# Shaping a minibinder against a Helicobacter transglycosylase

Picture a phenylalanine projecting from a helix, with a binder's side chains gathered around its ring. It belongs to our target, a transglycosylase SLT domain-containing protein from Helicobacter.

Here is the target: MRKKITLLCFFCIFVYAKIPQEKLFARCDLPKNFNANQKQIILDSYFYAQKKGFGYMLAAIAWQESCAGEYLINFSDPSAGIFHAHIPLVLKQYTNLKNTAFNRNLMGRFLIQNQDFAMQVALEQLIFWNQKYSGDKQKILKSYNKGTSWISNEKSNALAQKYYQEVFEKIKLLQDFIPNEVKKTQNQQPTIKESQPLKKPKSDFYLLPEP

And here is our starting minibinder, 94 residues long: MEFEEYTPEEAEIFNRLLEEVEERARPIVEEYFEGMSDEELRERFLELAREILRKAEELGAELPKGMVLHNLFYVGFKIPPEVKEEVKERLKGE

The predicted pose of the binder on its target:
């Protein structure tokens, strides 16, 4: 239904009563405002990367990039999935496929539909930068965002620094949120597994999230 | 990793047609930002999408509408979301 049902007078008033924009964006502001799907993505990301020492960092990146799964596509990069993996990079590093319009479409869909693969790609990038920078979290996150361009380019460095500061703040908030959420959910097992084979799409519009 | 859902023949057809979408959408997007109306943009995008889908059908392949839409919106990433949404809704209804 493109518009809310107008024949339900009480609910029509509710539908036409403006939902404050700050409530719509508030689901990205603080972990306490996350819906159930966002909370699950944060916990899955944390547990996926925890044994490698990147639990909070990967969860914070999920929040930073996609609002923990609410915004899965950036057309201009292009990037896709929970961590906004850069599609040309993934094609180059994880496949023998050329960077073509068709292959970008397929990879974007795969990143969206396969959360465990998206986590693998993101974690492997963090591990790579961690080895290069010997655990320097600022440099790790700056390069996660901008590769090595921030080292010699002042614009790139300013953007990478802002990215680091934003992710660092999210890590701090998640260090309180995640332990408390785990206590509430007691013995919830991670739903994330290692990457799986490519599956057929179920929809003609698989690269365009529904409103 | 390998994508197995399309034959090599389908992949070749789709890649050629999707590159044609990108090539033909570019001047349309340029005209839009020079003053074309929202409705004219929508009609031009729909006309292009329909033509590309028909070309795929004539070649014996069913090109997903979502791939065509993705490439239109890739070229037109600065087009307002509400304009893009109407193109999506009209094409989806066909």
């Amino acid at each position: 239904m493109r518009k809310k049902i107008t024949l339900l007078c009480f609910f029509c008033i509710f539908v036409y009563a403006k939902i404050p924009q700050e409530k719509l964006f508030a689901r990205c502001d603080l972990p306490k405002n996350f819906n159930a799907n966002q909370k699950q993505i944060i916990l899955d990301s944390y547990f996926y990367a925890q044994k490698k020492g990147f639990g909070y960092m990967l969860a914070a990146i999920a929040w930073q990039e996609s609002c923990a799964g609410e915004y899965l596509i950036n057309f201009s990069d292009p990037s896709a999935g929970i961590f906004h993996a850069h599609i040309p990079l993934v094609l180059k590093q994880y496949t023998n496929l050329k960077n073509t319009a068709f292959n970008r479409n397929l990879m974007g869909r795969f990143l969206i539909q396969n959360q465990d693969f998206a986590m693998q790609v993101a974690l492997e990038q963090l591990i790579f930068w961690n080895q290069k920078y010997s655990g320097d979290k600022q440099k790790i996150l700056k390069s996660y965002n901008k590769g090595t361009s921030w080292i010699s380019n002042e614009k790139s460095n300013a953007l990478a620094q802002k990215y680091y500061q934003e992710v660092f703040e999210k890590i701090k908030l998640l260090q309180d949120f995640i332990p408390n959420e785990v206590k509430k959910t007691q013995n919830q097992q991670p739903t994330i597994k290692e990457s799986q084979p490519l599956k057929k799409p179920k929809s003609d519009f698989y690269l365009l999230p529904e409103p | 990793m390998e994508f197995e859902e399309y034959t090599p023949e389908e992949a070749e057809i789709f890649n050629r047609l999707l590159e044609e979408v990108e090539e033909r959408a570019r001047p349309i997007v340029e005209e839009y930002f020079e003053g074309m109306s929202d409705e004219e943009l929508r009609e031009r995008f729909l006309e292009l999408a329909r033509e590309i889908l028909r070309k795929a059908e004539e070649l014996g392949a069913e090109l997903p509408k979502g791939m065509v839409l993705h490439n239109l919106f890739y070229v037109g990433f600065k087009i307002p979301p509400e304009v893009k949404e109407e193109v999506k809704e009209r094409l989806k209804g066909e």

Every structure and outcome here comes from computation, and none from measurement.

That ring is target F102. We mutate the binder one position at a time, comparing each variant with the template, the best design so far.

## 1. F to H at position 14

Binder F14, in helix 1, rests against target F102. The mutation is predicted to compromise affinity severely. No reliable pose emerges, perhaps because the smaller, more polar histidine covers that hydrophobic ring poorly. We keep F14.

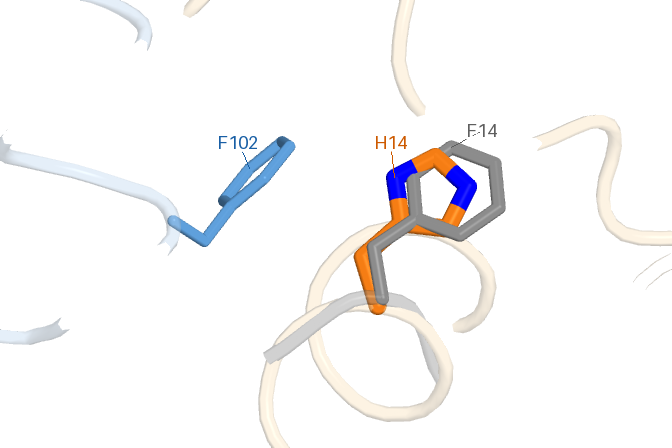
F to H at position 14 on the template's pose, with the old side chain gray, the new one orange and target F102 blue. Throughout, dashed lines are the polar contacts of just the one model drawn; the text goes by what most predictions agree on, which may be fewer bonds.

## 2. E to K at position 22

Further along helix 1, E22 forms a salt bridge with target R104. The computed binding outlook is strongly negative. The variant finds no convincing placement, presumably because an attraction is lost and like charges now meet. E22 stays.

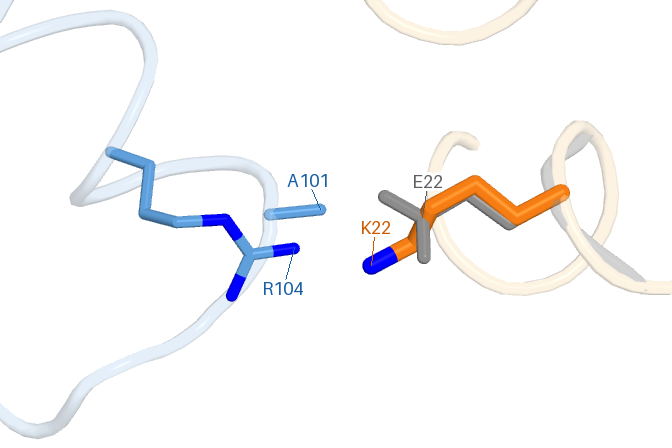
E to K at position 22 on the template's pose, with target A101 and R104.

## 3. E to L at position 19

Binder E19, also in helix 1, only grazes target T100 and A101. Under this mutation, predicted affinity moves downward, and the pose becomes uncertain. Such faint contacts explain little, though this edge may prefer a polar residue. We keep E19.

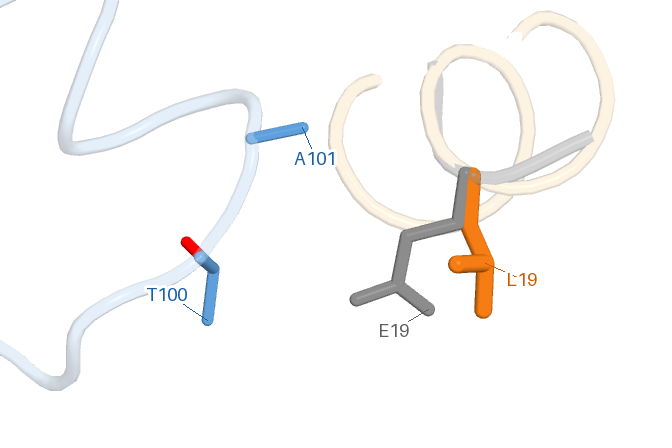
E to L at position 19 on the template's pose, with target T100 and A101.

## 4. K to Y at position 88

Over in helix 4, binder K88 makes no lasting contact with the target. The mutation boosts predicted affinity. Tyrosine has no consistent partner either, but binder E19 now rests against target A101 and hydrogen-bonds to its backbone. The benefit may be indirect, since local contacts don't explain it. Y88 joins the template.

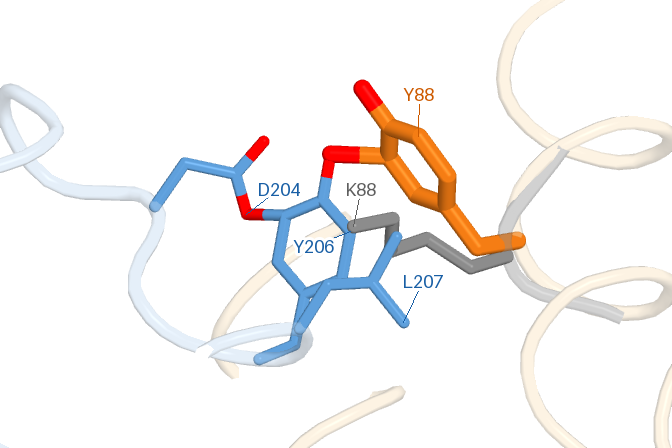
K to Y at position 88 on the variant's pose, with target D204, Y206 and L207.

## 5. Y to L at position 88

We stay with that tyrosine, which lacks a regular target partner. With leucine, the modelled binding outlook is negative. Leucine also stays unengaged, and the binder docks differently. An aromatic ring may favor the earlier arrangement, but the contacts don't say how. Y88 remains.

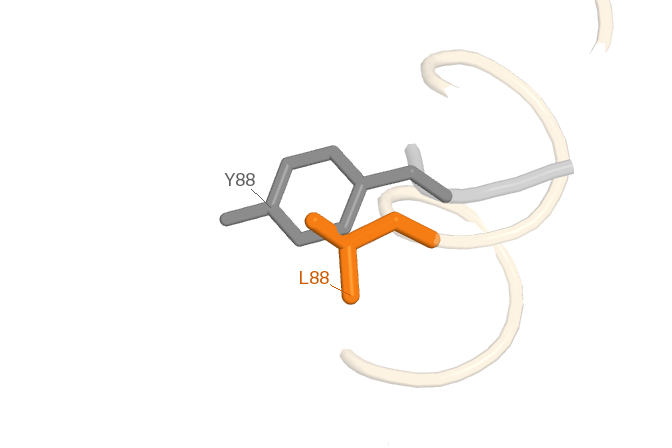
Y to L at position 88 on the variant's pose, with no target residue near enough to draw.

## 6. E to Q at position 22

Back to binder E22, paired with target R104. Under this mutation, expected affinity moves sharply downward, and no dependable pose appears. Glutamine has nearly glutamate's shape, so taken with the lysine result, this suggests the negative charge itself matters. We keep E22.

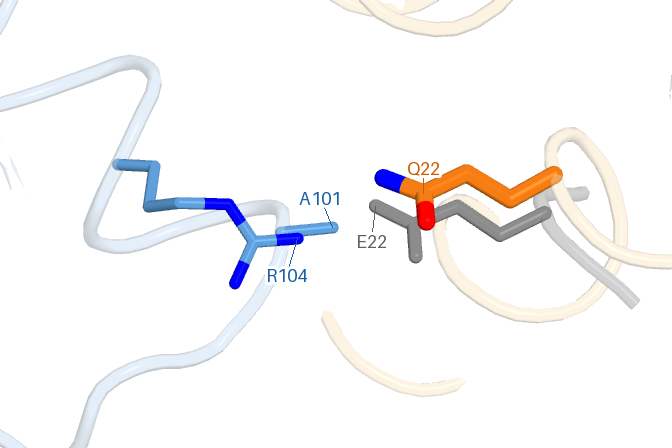
E to Q at position 22, with target A101 and R104.

## 7. M to F at position 67

In helix 3, binder M67 lies against target F102, N105 and L106. The mutation is predicted to boost affinity greatly. Phenylalanine keeps those neighbors and also reaches target R109. Its broad, rigid face probably covers this stretch of helix more fully than flexible methionine. We carry F67 forward.

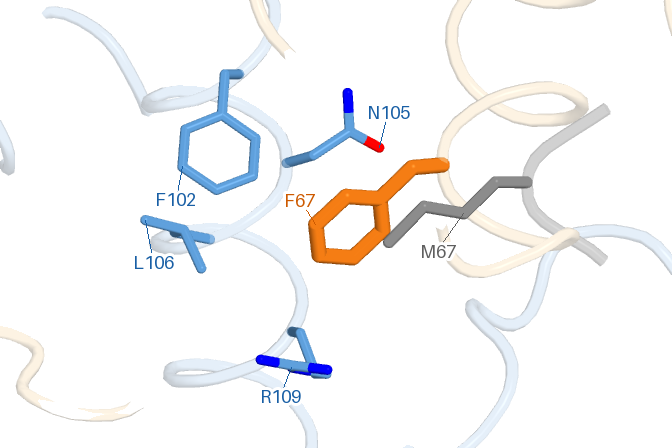
M to F at position 67, with target F102, N105, L106 and R109.

## 8. Y to Q at position 6

Y6, in the binder's opening loop, leans on target F102 and L106. The predicted binding outlook is strongly negative. Glutamine hydrogen-bonds to target N105, and the binder sits differently. That polar link seems a poor exchange for a ring covering hydrophobic surface. Y6 stays.

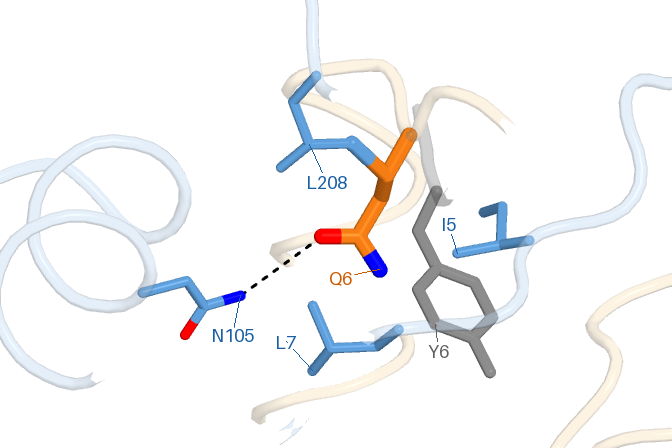
Y to Q at position 6 on the variant's pose, with target I5, L7, N105 and L208.

## 9. L to M at position 18

Binder L18, in helix 1, nestles against target A101 and F102. With methionine, computed affinity moves downward. Those contacts survive, but binder N71 loses its hydrogen bond to target N105. Leucine's branched shape may seat the binder more precisely. We keep L18.

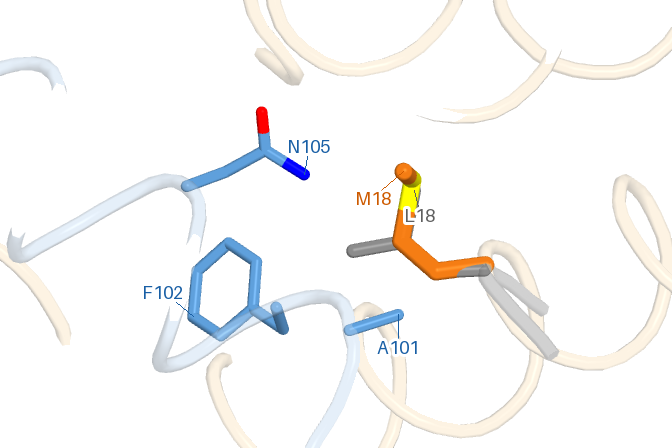
L to M at position 18, with target A101, F102 and N105.

## 10. H to F at position 70

Binder H70, in helix 3, touches target F75 and N105. The mutation boosts modelled affinity. Phenylalanine retains both and adds target I73, P78, I87 and L207, while binder Y88 now meets target L208. This largely hydrophobic pocket plausibly prefers a nonpolar ring. F70 enters the template.

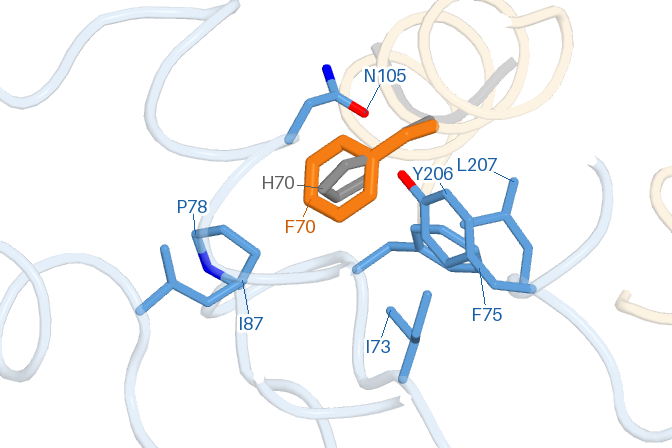
H to F at position 70, with target I73, F75, P78, I87, N105, Y206 and L207.

## 11. L to E at position 18

We return to binder L18, against target A101 and F102. With glutamate, the computed binding outlook is strongly negative. The variant cannot be placed with confidence, probably because burying a charge against nonpolar surface is costly. L18 stays.

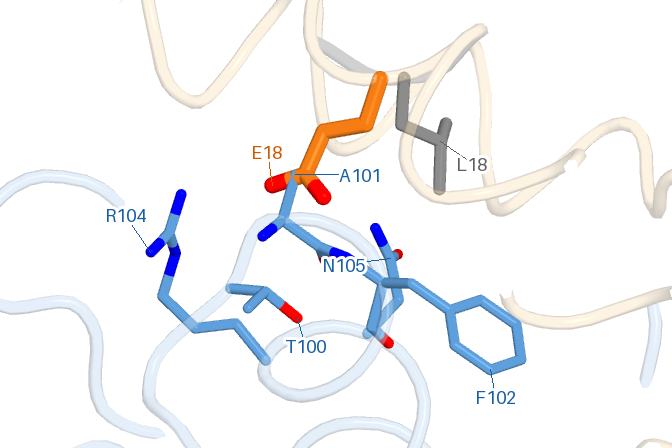
L to E at position 18 on the template's pose, with target T100, A101, F102, R104 and N105.

## 12. L to R at position 18

Now arginine replaces that same leucine beside target A101 and F102. Predicted affinity moves steeply downward, again without a trustworthy pose. Since either charge fares badly, this spot appears to need a hydrophobic side chain. The template is unchanged.

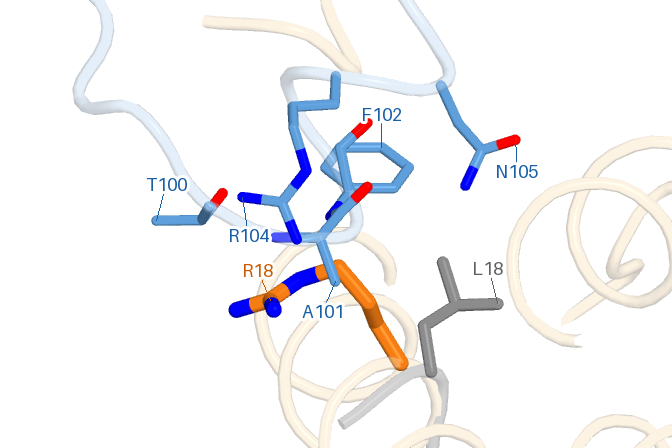
L to R at position 18 on the template's pose, with target T100, A101, F102, R104 and N105.

## 13. F to I at position 67

Binder F67 currently contacts target F102, N105, L106, R109 and Y206, with a backbone hydrogen bond to N105. The mutation is expected to compromise affinity severely. Isoleucine reaches only target F102 and N105, the binder shifts, and its N71 no longer hydrogen-bonds to N105. Hydrophobicity alone seems insufficient without the ring's reach. We keep F67.

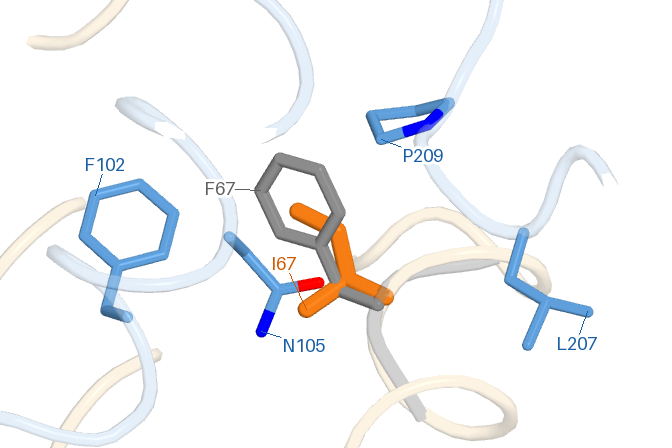
F to I at position 67 on the variant's pose, with target F102, N105, L207 and P209.

## 14. Y to F at position 88

By now, binder Y88 touches target F205 and L208 and hydrogen-bonds to the F205 backbone. The predicted binding outlook is neutral. Phenylalanine lacks the hydroxyl for that bond and settles against target Y206 instead, suggesting that the ring matters more than the hydroxyl. The template retains Y88.

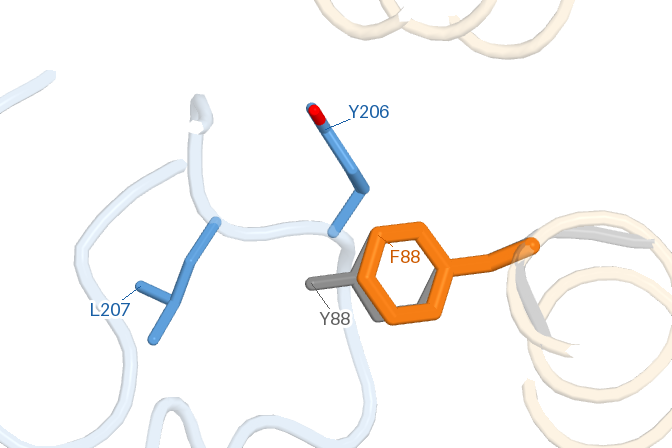
Y to F at position 88 on the variant's pose, with target Y206 and L207.

## 15. E to R at position 19

In this template, binder E19 just brushes target A101. Under the charge reversal, computed affinity hardly moves. Arginine makes the same glancing contact, although binder N15 loses its hydrogen bond to the A101 backbone. This peripheral position seems to accept either charge. E19 stays.

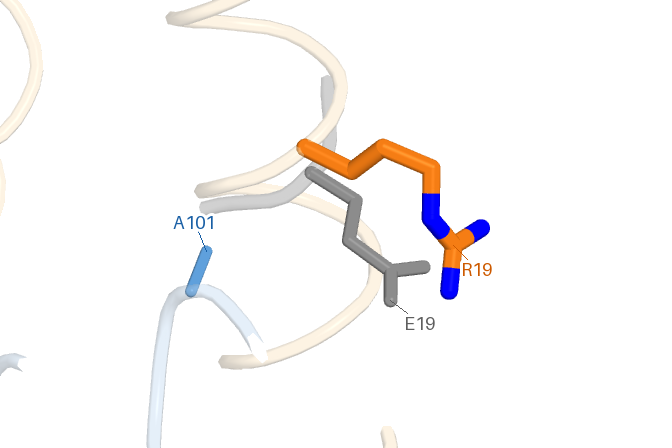
E to R at position 19, with target A101.

## What this target wants

Our best design combines M to F at position 67, H to F at position 70 and K to Y at position 88. It is predicted to bind far better than the start, with a confidently modelled interface.

Here is its sequence: MEFEEYTPEEAEIFNRLLEEVEERARPIVEEYFEGMSDEELRERFLELAREILRKAEELGAELPKGFVLFNLFYVGFKIPPEVKEEVYERLKGE

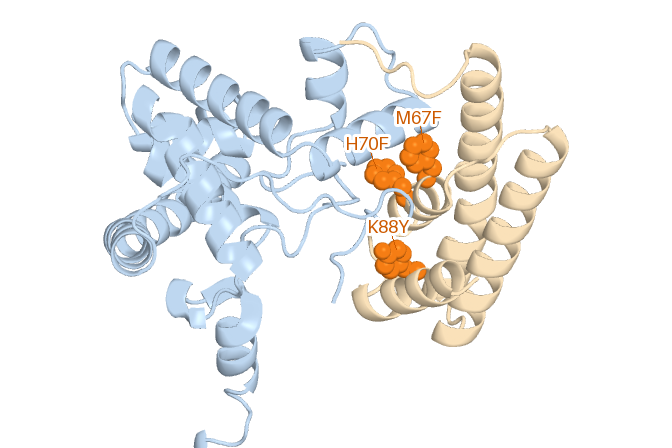
The final complex, with the target pale blue, the binder pale orange and side chains that differ from the start as orange spheres.

So what do the predictions favor? Around target F102, they favor close hydrophobic cover: aromatic rings at binder positions 6, 14 and 67, and leucine at 18. They favor phenylalanine at binder position 70, in the pocket beside target F75, and a negative charge at 22, facing target R104. At binder position 88, tyrosine and phenylalanine suit the target's C-terminal loop about equally. The hydrogen bond from binder N71 to target N105 also looks worth preserving, though no variant tests it alone.

The predictions discourage charges at binder position 18, more polar replacements at 6 or 14, and neutralizing or reversing the charge at 22. Position 19 tolerates either charge but fares worse with leucine. And shape counts even among nonpolar residues: methionine at 18, isoleucine at 67 and leucine at 88 all lower predicted affinity.